# Designing a nanobody against signal recognition particle 19 kDa protein

The target is the signal recognition particle 19 kDa protein from Methanobrevibacter: MKDVMIWPIYLDAEKSLNEGRKISKEYAILEPRIKEIVKATQRLKYKYYAEEDKAYPGEWYNKSGRIIITSDDSKKEILINLSNTIKQMRKNKKNNRHNKKDKKARKRR

The starting nanobody, numbered sequentially along its chain: QVQLQESGGGLVQPGGSLRLSCAASGTFFKYYRMGWYRQAPGKERELVASIGFLGSTKYAESVEGRFTISRDNVKNTLYLQMNSLKPEDTAMYYCRDDYYGSWGQGTQVTVSS

A model of the two together, with the target as the first chain:
């Protein structure tokens, strides 16, 4: 097992590799947020701790936070797992919001 | 929910080889780490080997150099190649999905003269 430092920019589809993205755009997500990453980490049952006030080097004005994960998975495996879990979590939230809107519309009738 | 089905166990002589397979079906998130575990009579279940989606591996010290874990992410199948088998390798071998914590029913490996 080893400790892996993860910054949200590593998953960011709007960043280039030179800017800090660490996975291909196919796996990346828009606007990754530390709280989503923490929830995905918990869902994946990774051992972790988070530092939500840290800023990525080169973006000192943006306190994006970071997470340290301890795992047998490689850094790239962890990033892909996190990104795909966040995509699923966002899809579930969209479906729940849609169903709630349909119920309210039926009540107005 | 995931269903795991192990196969490939059997009786072999010391120094022999076996190849275990584990087929995964049902709801399955393929990016998760998978592993082989074993349990000998009177002992606790122990990790033998695990492998991540991109091939990162971990082996128990007792099997390192003799066993090779691999996975086919298209077929959703996990493999364990077991070479230079010893009587101490005799156990029920289980496939496990580390995310869901699901276990297969196991396949028996017996190494005896």
């Amino acid at each position: 097992m080893k400790d892996v430092m993860i910054w949200p920019i590593y998953l960011d589809a709007e960043k280039s590799l030179n800017e800090g993205r660490k996975i291909s755009k196919e796996y990346a997500i828009l606007e990754p947020r530390i709280k989503e990453i923490v929830k995905a980490t918990q869902r994946l049952k990774y051992k972790y701790y988070a530092e939500e006030d840290k800023a990525y080097p080169g973006e000192w004005y943006n306190k994006s936070g970071r997470i340290i994960i301890t795992s047998d998975d490689s850094k790239k495996e962890i990033l892909i797992n996190l990104s795909n879990t966040i995509k699923q979590m966002r899809k579930n939230k969209k479906n729940n919001r849609h169903n709630k809107k349909d119920k309210k519309a039926r009540k107005r009738r | 929910q995931v269903q795991l089905q192990e196969s490939g166990g059997g009786l072999v002589q010391p120094g022999g080889s076996l190849r275990l397979s584990c087929a995964a079906s049902g709801t399955f998130f393929k990016y998760y780490r998978m592993g082989w575990y074993r349990q000998a009579p009177g002992k606790e279940r122990e990790l033998v080997a695990s492998i991540g989606f991109l091939g990162s591996t971990k082996y128990a010290e007792s099997v390192e150099g003799r066993f090779t874990i691999s996975r086919d992410n298209v077929k959703n199948t996990l493999y364990l190649q077991m070479n230079s088998l010893k009587p101490e390798d005799t156990a029920m071998y289980y496939c496990r999905d580390d995310y869901y914590g699901s276990w297969g029913q196991g396949t028996q490996v017996t190494v005896s003269s």

All structures and binding effects here are inferred by computation, not observed in experiments.

1. The first change is Phe29Leu, in the binder's CDR1, where phenylalanine rests against Asn84 on a target helix. Carrying Phe29Leu, the binder is predicted to bind far worse than the incumbent, the best design so far, which at this point is the starting sequence. The variant has no reliable docked structure. Leucine keeps the greasy character but trades a flat ring for a branched shape, which may sit badly beside the polar asparagine. Phe29 stays.

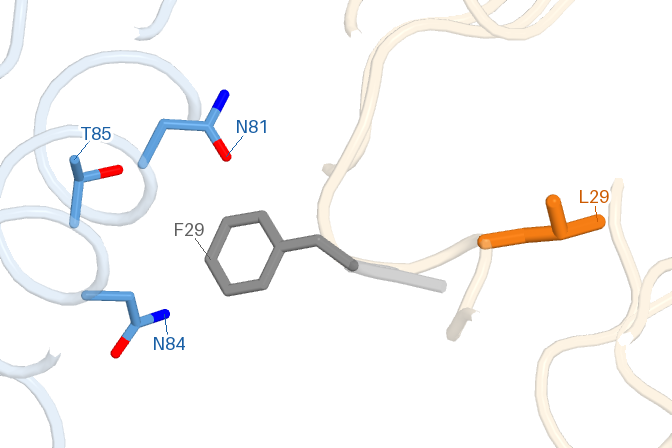
Phe29Leu laid onto the incumbent's pose near target Asn81, Asn84 and Thr85, with the old side chain gray, the new one orange and target residues blue. In every panel, a dashed line is a polar contact in that particular model; the discussion ignores those that don't recur across predictions.

2. Ser56Asp alters a CDR2 residue that hydrogen-bonds to the target's Glu77 through both its backbone and its hydroxyl. Once this change is made, the binder is expected to grip the target far more loosely than the incumbent does. No convincing complex emerges. Aspartate probably fails because it replaces a hydrogen-bond donor with a negative charge, right beside a negatively charged glutamate. The change is dropped.

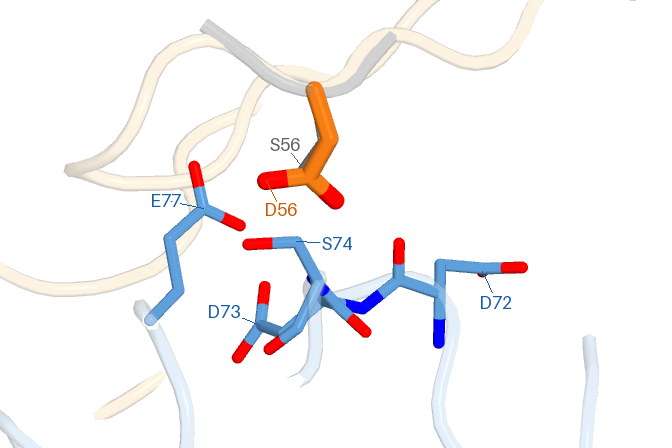
Ser56Asp laid onto the incumbent's pose, with target Asp72, Asp73, Ser74 and Glu77.

3. Tyr99Phe removes the hydroxyl from a CDR3 tyrosine that lies against the target's Arg43 and Leu44 and hydrogen-bonds to Lys45 through its backbone. In predicted binding, the variant is essentially unchanged. Phenylalanine still meets Leu44, the Arg43 and Lys45 contacts disappear, and the binder's Tyr32 picks up packing against target Asn81. The ring's contact with leucine may matter more than the hydroxyl, or the losses and the gain may cancel. The incumbent keeps its place.

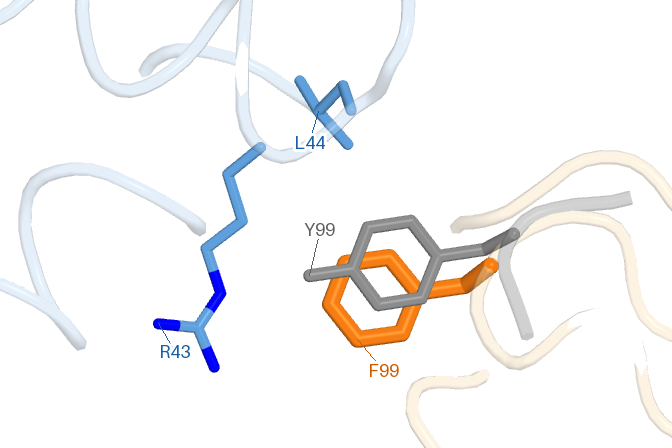
Tyr99Phe beside target Arg43 and Leu44.

4. Next is Arg33Trp, in CDR1. The arginine forms a salt bridge with the target's Asp73, leans on Asp72 and donates a hydrogen bond to the Asp72 backbone. The modelled interaction loses a great deal of strength against the incumbent, and the variant's placement is uncertain. Tryptophan is bulky, rigid and neutral, so it likely cannot reproduce arginine's fit to this acidic loop. Arg33 is retained.

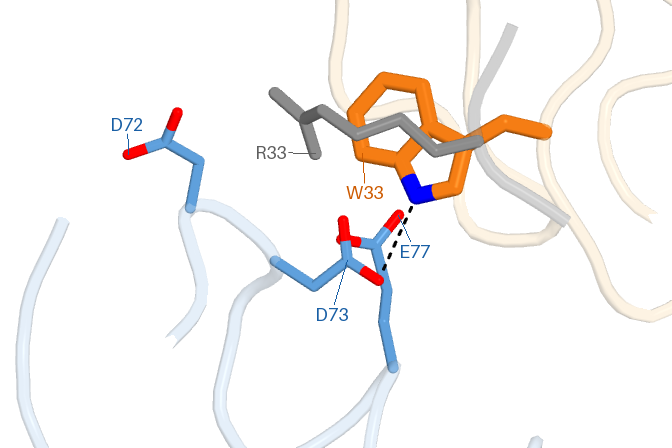
Arg33Trp with target Asp72, Asp73 and Glu77.

5. Leu54Tyr changes a CDR2 leucine that nestles against the target's Lys76 and Glu77 while its backbone hydrogen-bonds to Glu77. With tyrosine here, the binder is predicted to bind much worse than the incumbent. There is no dependable structure to inspect. One possibility is that the longer, stiffer side chain cannot lie along the helix as leucine does, and pulls the loop's backbone away from the glutamate. Leucine remains.

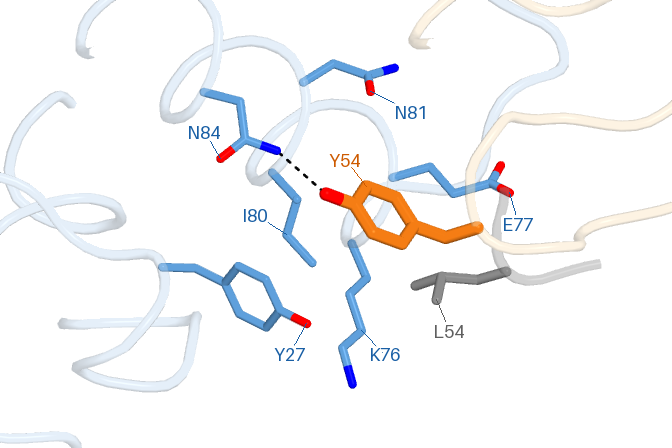
Leu54Tyr with nearby target residues, including Lys76, Glu77 and Ile80.

6. Phe53Ile is one position earlier in CDR2, where phenylalanine's contact with the target is a backbone hydrogen bond to Glu77. After this change, the binder is expected to hold the target far more loosely than the incumbent does, and it finds no well-defined binding position. Isoleucine has the same backbone groups, so that contact alone does not explain the loss. Branching close to the backbone may distort the loop, or the ring may provide support that isoleucine cannot. The change is set aside.

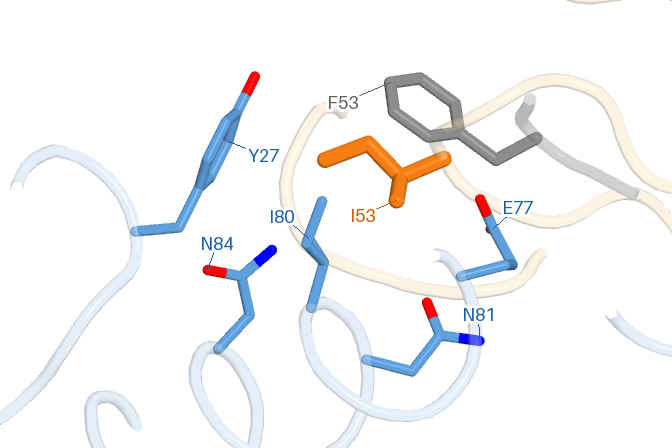
Phe53Ile with target Tyr27, Glu77, Ile80, Asn81 and Asn84.

7. Arg33Tyr returns to the CDR1 arginine that engages target Asp72 and Asp73, this time with a hydroxyl-bearing ring. Computed binding is severely impaired relative to the incumbent, with no trustworthy arrangement of the two proteins. Tyrosine can donate a hydrogen bond, but it has neither the charge for a salt bridge nor arginine's flexible reach, which probably leaves the aspartates poorly matched. The arginine stays.

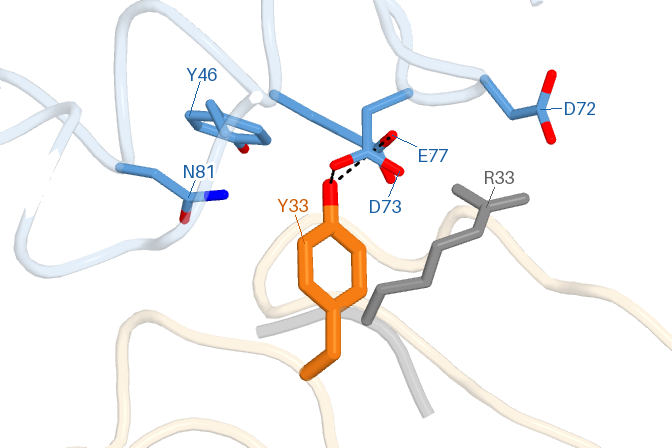
Arg33Tyr with surrounding target residues, including Asp72, Asp73 and Glu77.

8. Gly52His adds a side chain to CDR2 at a position that only grazes the target's Asp73 and Glu77. The predicted interaction is far weaker than the incumbent's, and the variant does not settle convincingly on the target. A residue with little contact is not necessarily free to change: glycine may be what lets this loop approach so closely, or adopt its shape at all. Gly52 is kept.

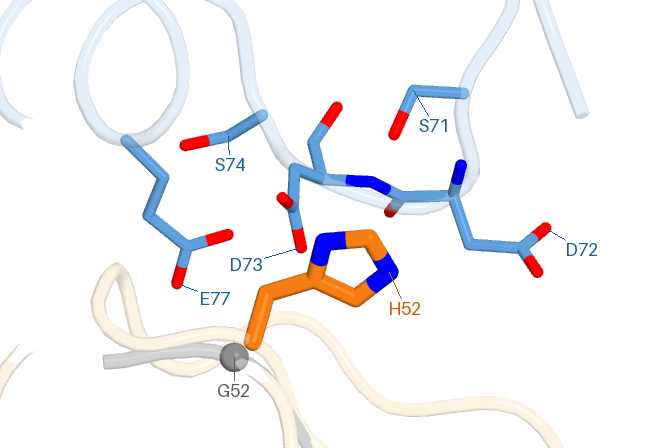
Gly52His laid onto the incumbent's pose, with target Ser71 through Ser74 and Glu77.

9. Ser56Thr adds a methyl group to the CDR2 serine whose backbone and hydroxyl both bond to target Glu77. Carrying Ser56Thr, the binder is predicted to bind better than the incumbent. Threonine makes the same hydrogen bonds, so the contacts themselves do not account for the gain. Its branched side chain may hold the hydroxyl more steadily toward the glutamate. This design becomes the incumbent, and Thr56 is carried forward.

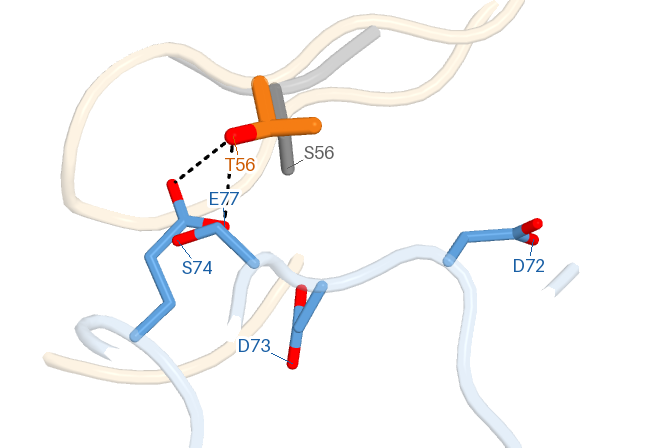
Ser56Thr with target Asp72, Asp73, Ser74 and Glu77.

10. Asp98Glu lengthens an acidic CDR3 side chain that has no persistent contact with the target. Once it is made, the binder is expected to grip more loosely than the incumbent does. Glutamate makes no lasting contact either, but the backbone hydrogen bond from the binder's Tyr31 to target Asn81 is lost. The effect therefore looks indirect: Asp98 may help arrange the neighbouring loops. The change is not kept.

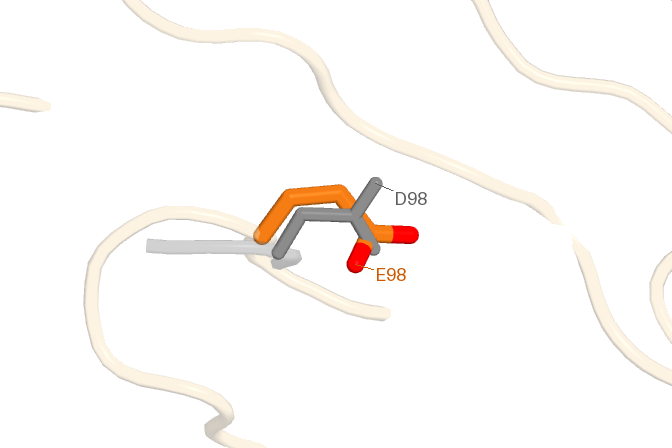
Asp98Glu, with no target residue close enough to be drawn.

11. Phe29Asn puts a small polar amide in CDR1, where the incumbent's phenylalanine lies against target Leu44 and Asn84. In predicted binding, the variant is improved. Asparagine only brushes Leu44, Asn81 and Asn84, so no strong new contact explains the result. A compact polar residue may suit this asparagine-lined patch, or let the rest of CDR1 sit more comfortably. Asn29 joins Thr56 in the new incumbent.

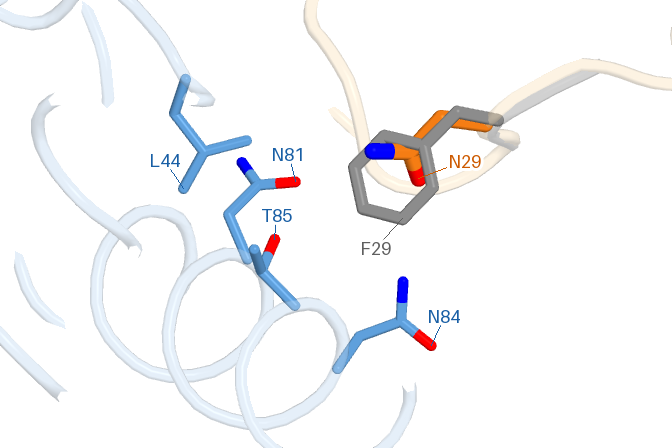
Phe29Asn with target Leu44, Asn81, Asn84 and Thr85.

12. Thr56His replaces the CDR2 threonine, hydrogen-bonded to target Glu77 by backbone and side chain, with an imidazole ring. The modelled interaction loses much of its strength against the incumbent, and no credible docking results. Histidine can donate a hydrogen bond, but it is larger and holds its donor farther from the backbone, probably in the wrong place for the glutamate. Thr56 stays.

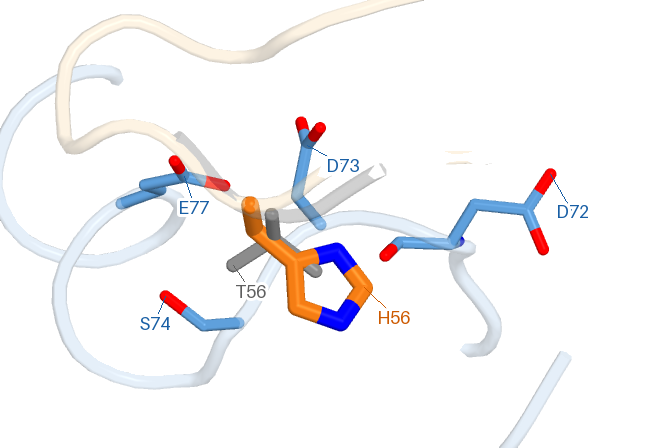
Thr56His with target Asp72, Asp73, Ser74 and Glu77.

13. Thr56Ala trims the same residue to a methyl group, removing the hydroxyl that bonds to target Glu77. With alanine here, the binder is predicted to bind far worse than the incumbent, and its position on the target is unresolved. Alanine is unlikely to crowd anything, so the missing hydroxyl is the probable cause. Together, the variants at this position point to a need for a short side chain with a hydroxyl. Threonine is retained.

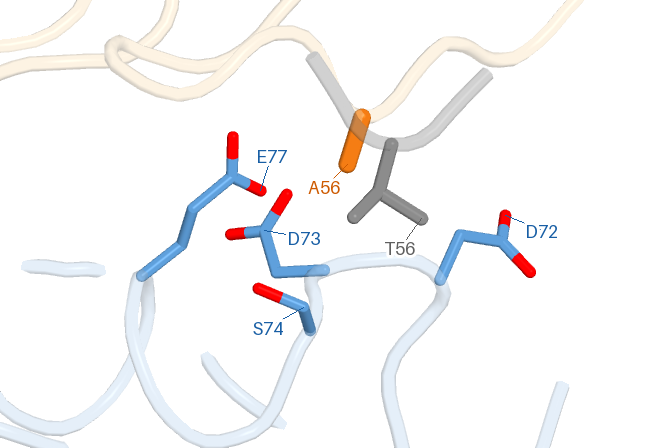
Thr56Ala with target Asp72, Asp73, Ser74 and Glu77.

14. Arg33Lys swaps one positive residue for another at the CDR1 position that bridges to target Asp73 and bonds to the backbone of Asp72. After this change, the expected grip is far looser than the incumbent's, with no reliable model of the complex. Charge alone is apparently not enough. Arginine's broad guanidinium group can serve a carboxylate and a backbone carbonyl at once, which lysine's compact amine, like the aromatic replacements, probably cannot manage here. Arg33 remains.

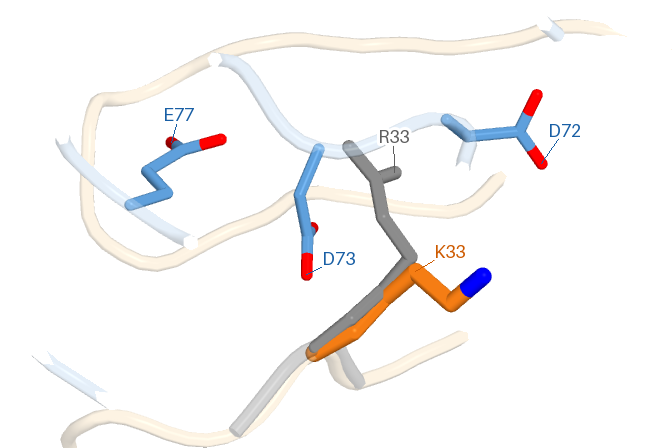
Arg33Lys laid onto the incumbent's pose, with target Asp72, Asp73 and Glu77.

15. Phe53Val shrinks the CDR2 phenylalanine, which in the current incumbent rests on the target's Ile80. Computed binding is badly impaired, and the variant cannot be placed with confidence. Valine, like isoleucine, is smaller than phenylalanine and branches next to the backbone. Either may fall short of Ile80 or disturb the loop around Glu77, and these designs cannot separate the two explanations. Phe53 is kept.

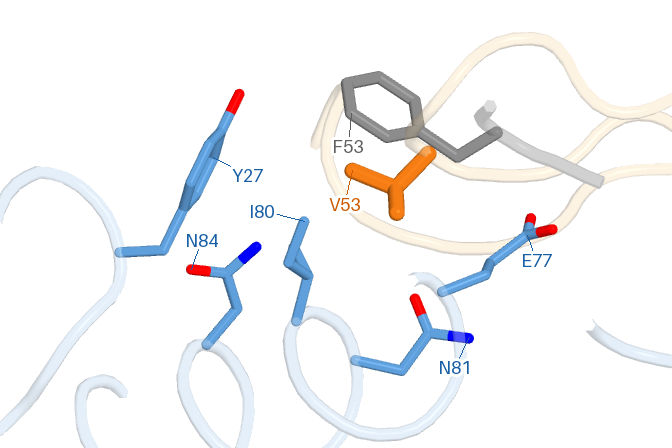
Phe53Val with target Tyr27, Glu77, Ile80, Asn81 and Asn84.

16. Asn29Gln extends by one carbon the CDR1 amide that lightly touches target Leu44, Asn81 and Asn84. The predicted interaction loses strength against the incumbent. Glutamine gains a hydrogen bond to Asn84, and the binder's Tyr32 now packs against target Asn81 and bonds to Asn84 and the Thr85 backbone. However, Tyr32 gives up its bond to the Leu44 backbone, and the binder's Tyr31 loses its backbone bond to Asn81. The longer side chain seems to shift CDR1 into a less favorable arrangement despite the new contacts. Asn29 stays.

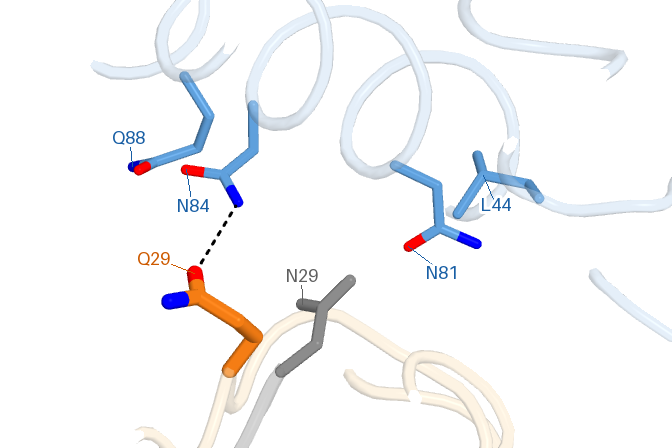
Asn29Gln with target Leu44, Asn81, Asn84 and Gln88.

The best design overall is Phe29Asn/Ser56Thr, which is predicted to bind far better than the starting nanobody and has a confidently modelled interface: QVQLQESGGGLVQPGGSLRLSCAASGTFNKYYRMGWYRQAPGKERELVASIGFLGTTKYAESVEGRFTISRDNVKNTLYLQMNSLKPEDTAMYYCRDDYYGSWGQGTQVTVSS

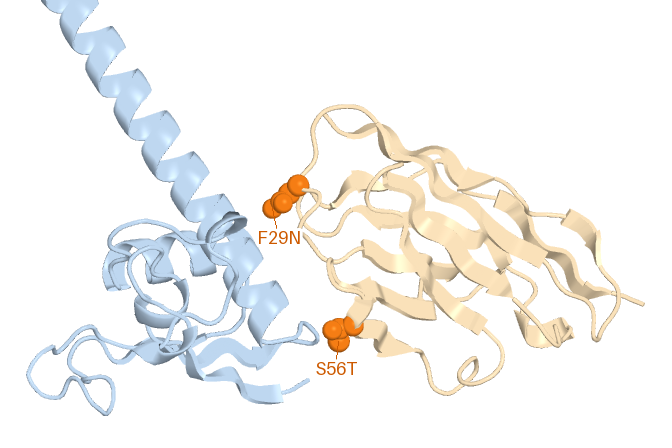
The whole final complex, with the target pale blue, the binder pale orange and the side chains of Phe29Asn/Ser56Thr as orange spheres.

What does this target want from a binder? Above all, the predictions favor a precise match to its acidic residues. Binder position 33 needs arginine to engage target Asp72 and Asp73; lysine and aromatic rings are poor substitutes. The binder's Lys58, never varied, adds a salt bridge to Asp72. Target Glu77 accepts backbone hydrogen bonds from binder residues 54 to 56, and position 56 needs a small hydroxyl side chain, preferably threonine. Within that loop, the predictions also favor glycine at 52, phenylalanine at 53 against target Ile80, and leucine at 54 along Lys76, Glu77 and Ile80.

Elsewhere, the binder's Tyr31, also never varied, covers target Tyr27, Ile80 and Asn84. Its backbone bond to Asn81 looks worth protecting, since both designs seen to lose it have weaker predicted binding. Target Leu44 is met by the binder's Tyr32 and by a ring at position 99, where tyrosine and phenylalanine fare alike. Asparagine is the preferred residue at binder position 29, and aspartate is preferred to glutamate at 98.

The predictions argue against a negative charge or a missing hydroxyl at binder position 56, extra bulk at 52, 54 or 56, isoleucine or valine at 53, and leucine or glutamine at 29.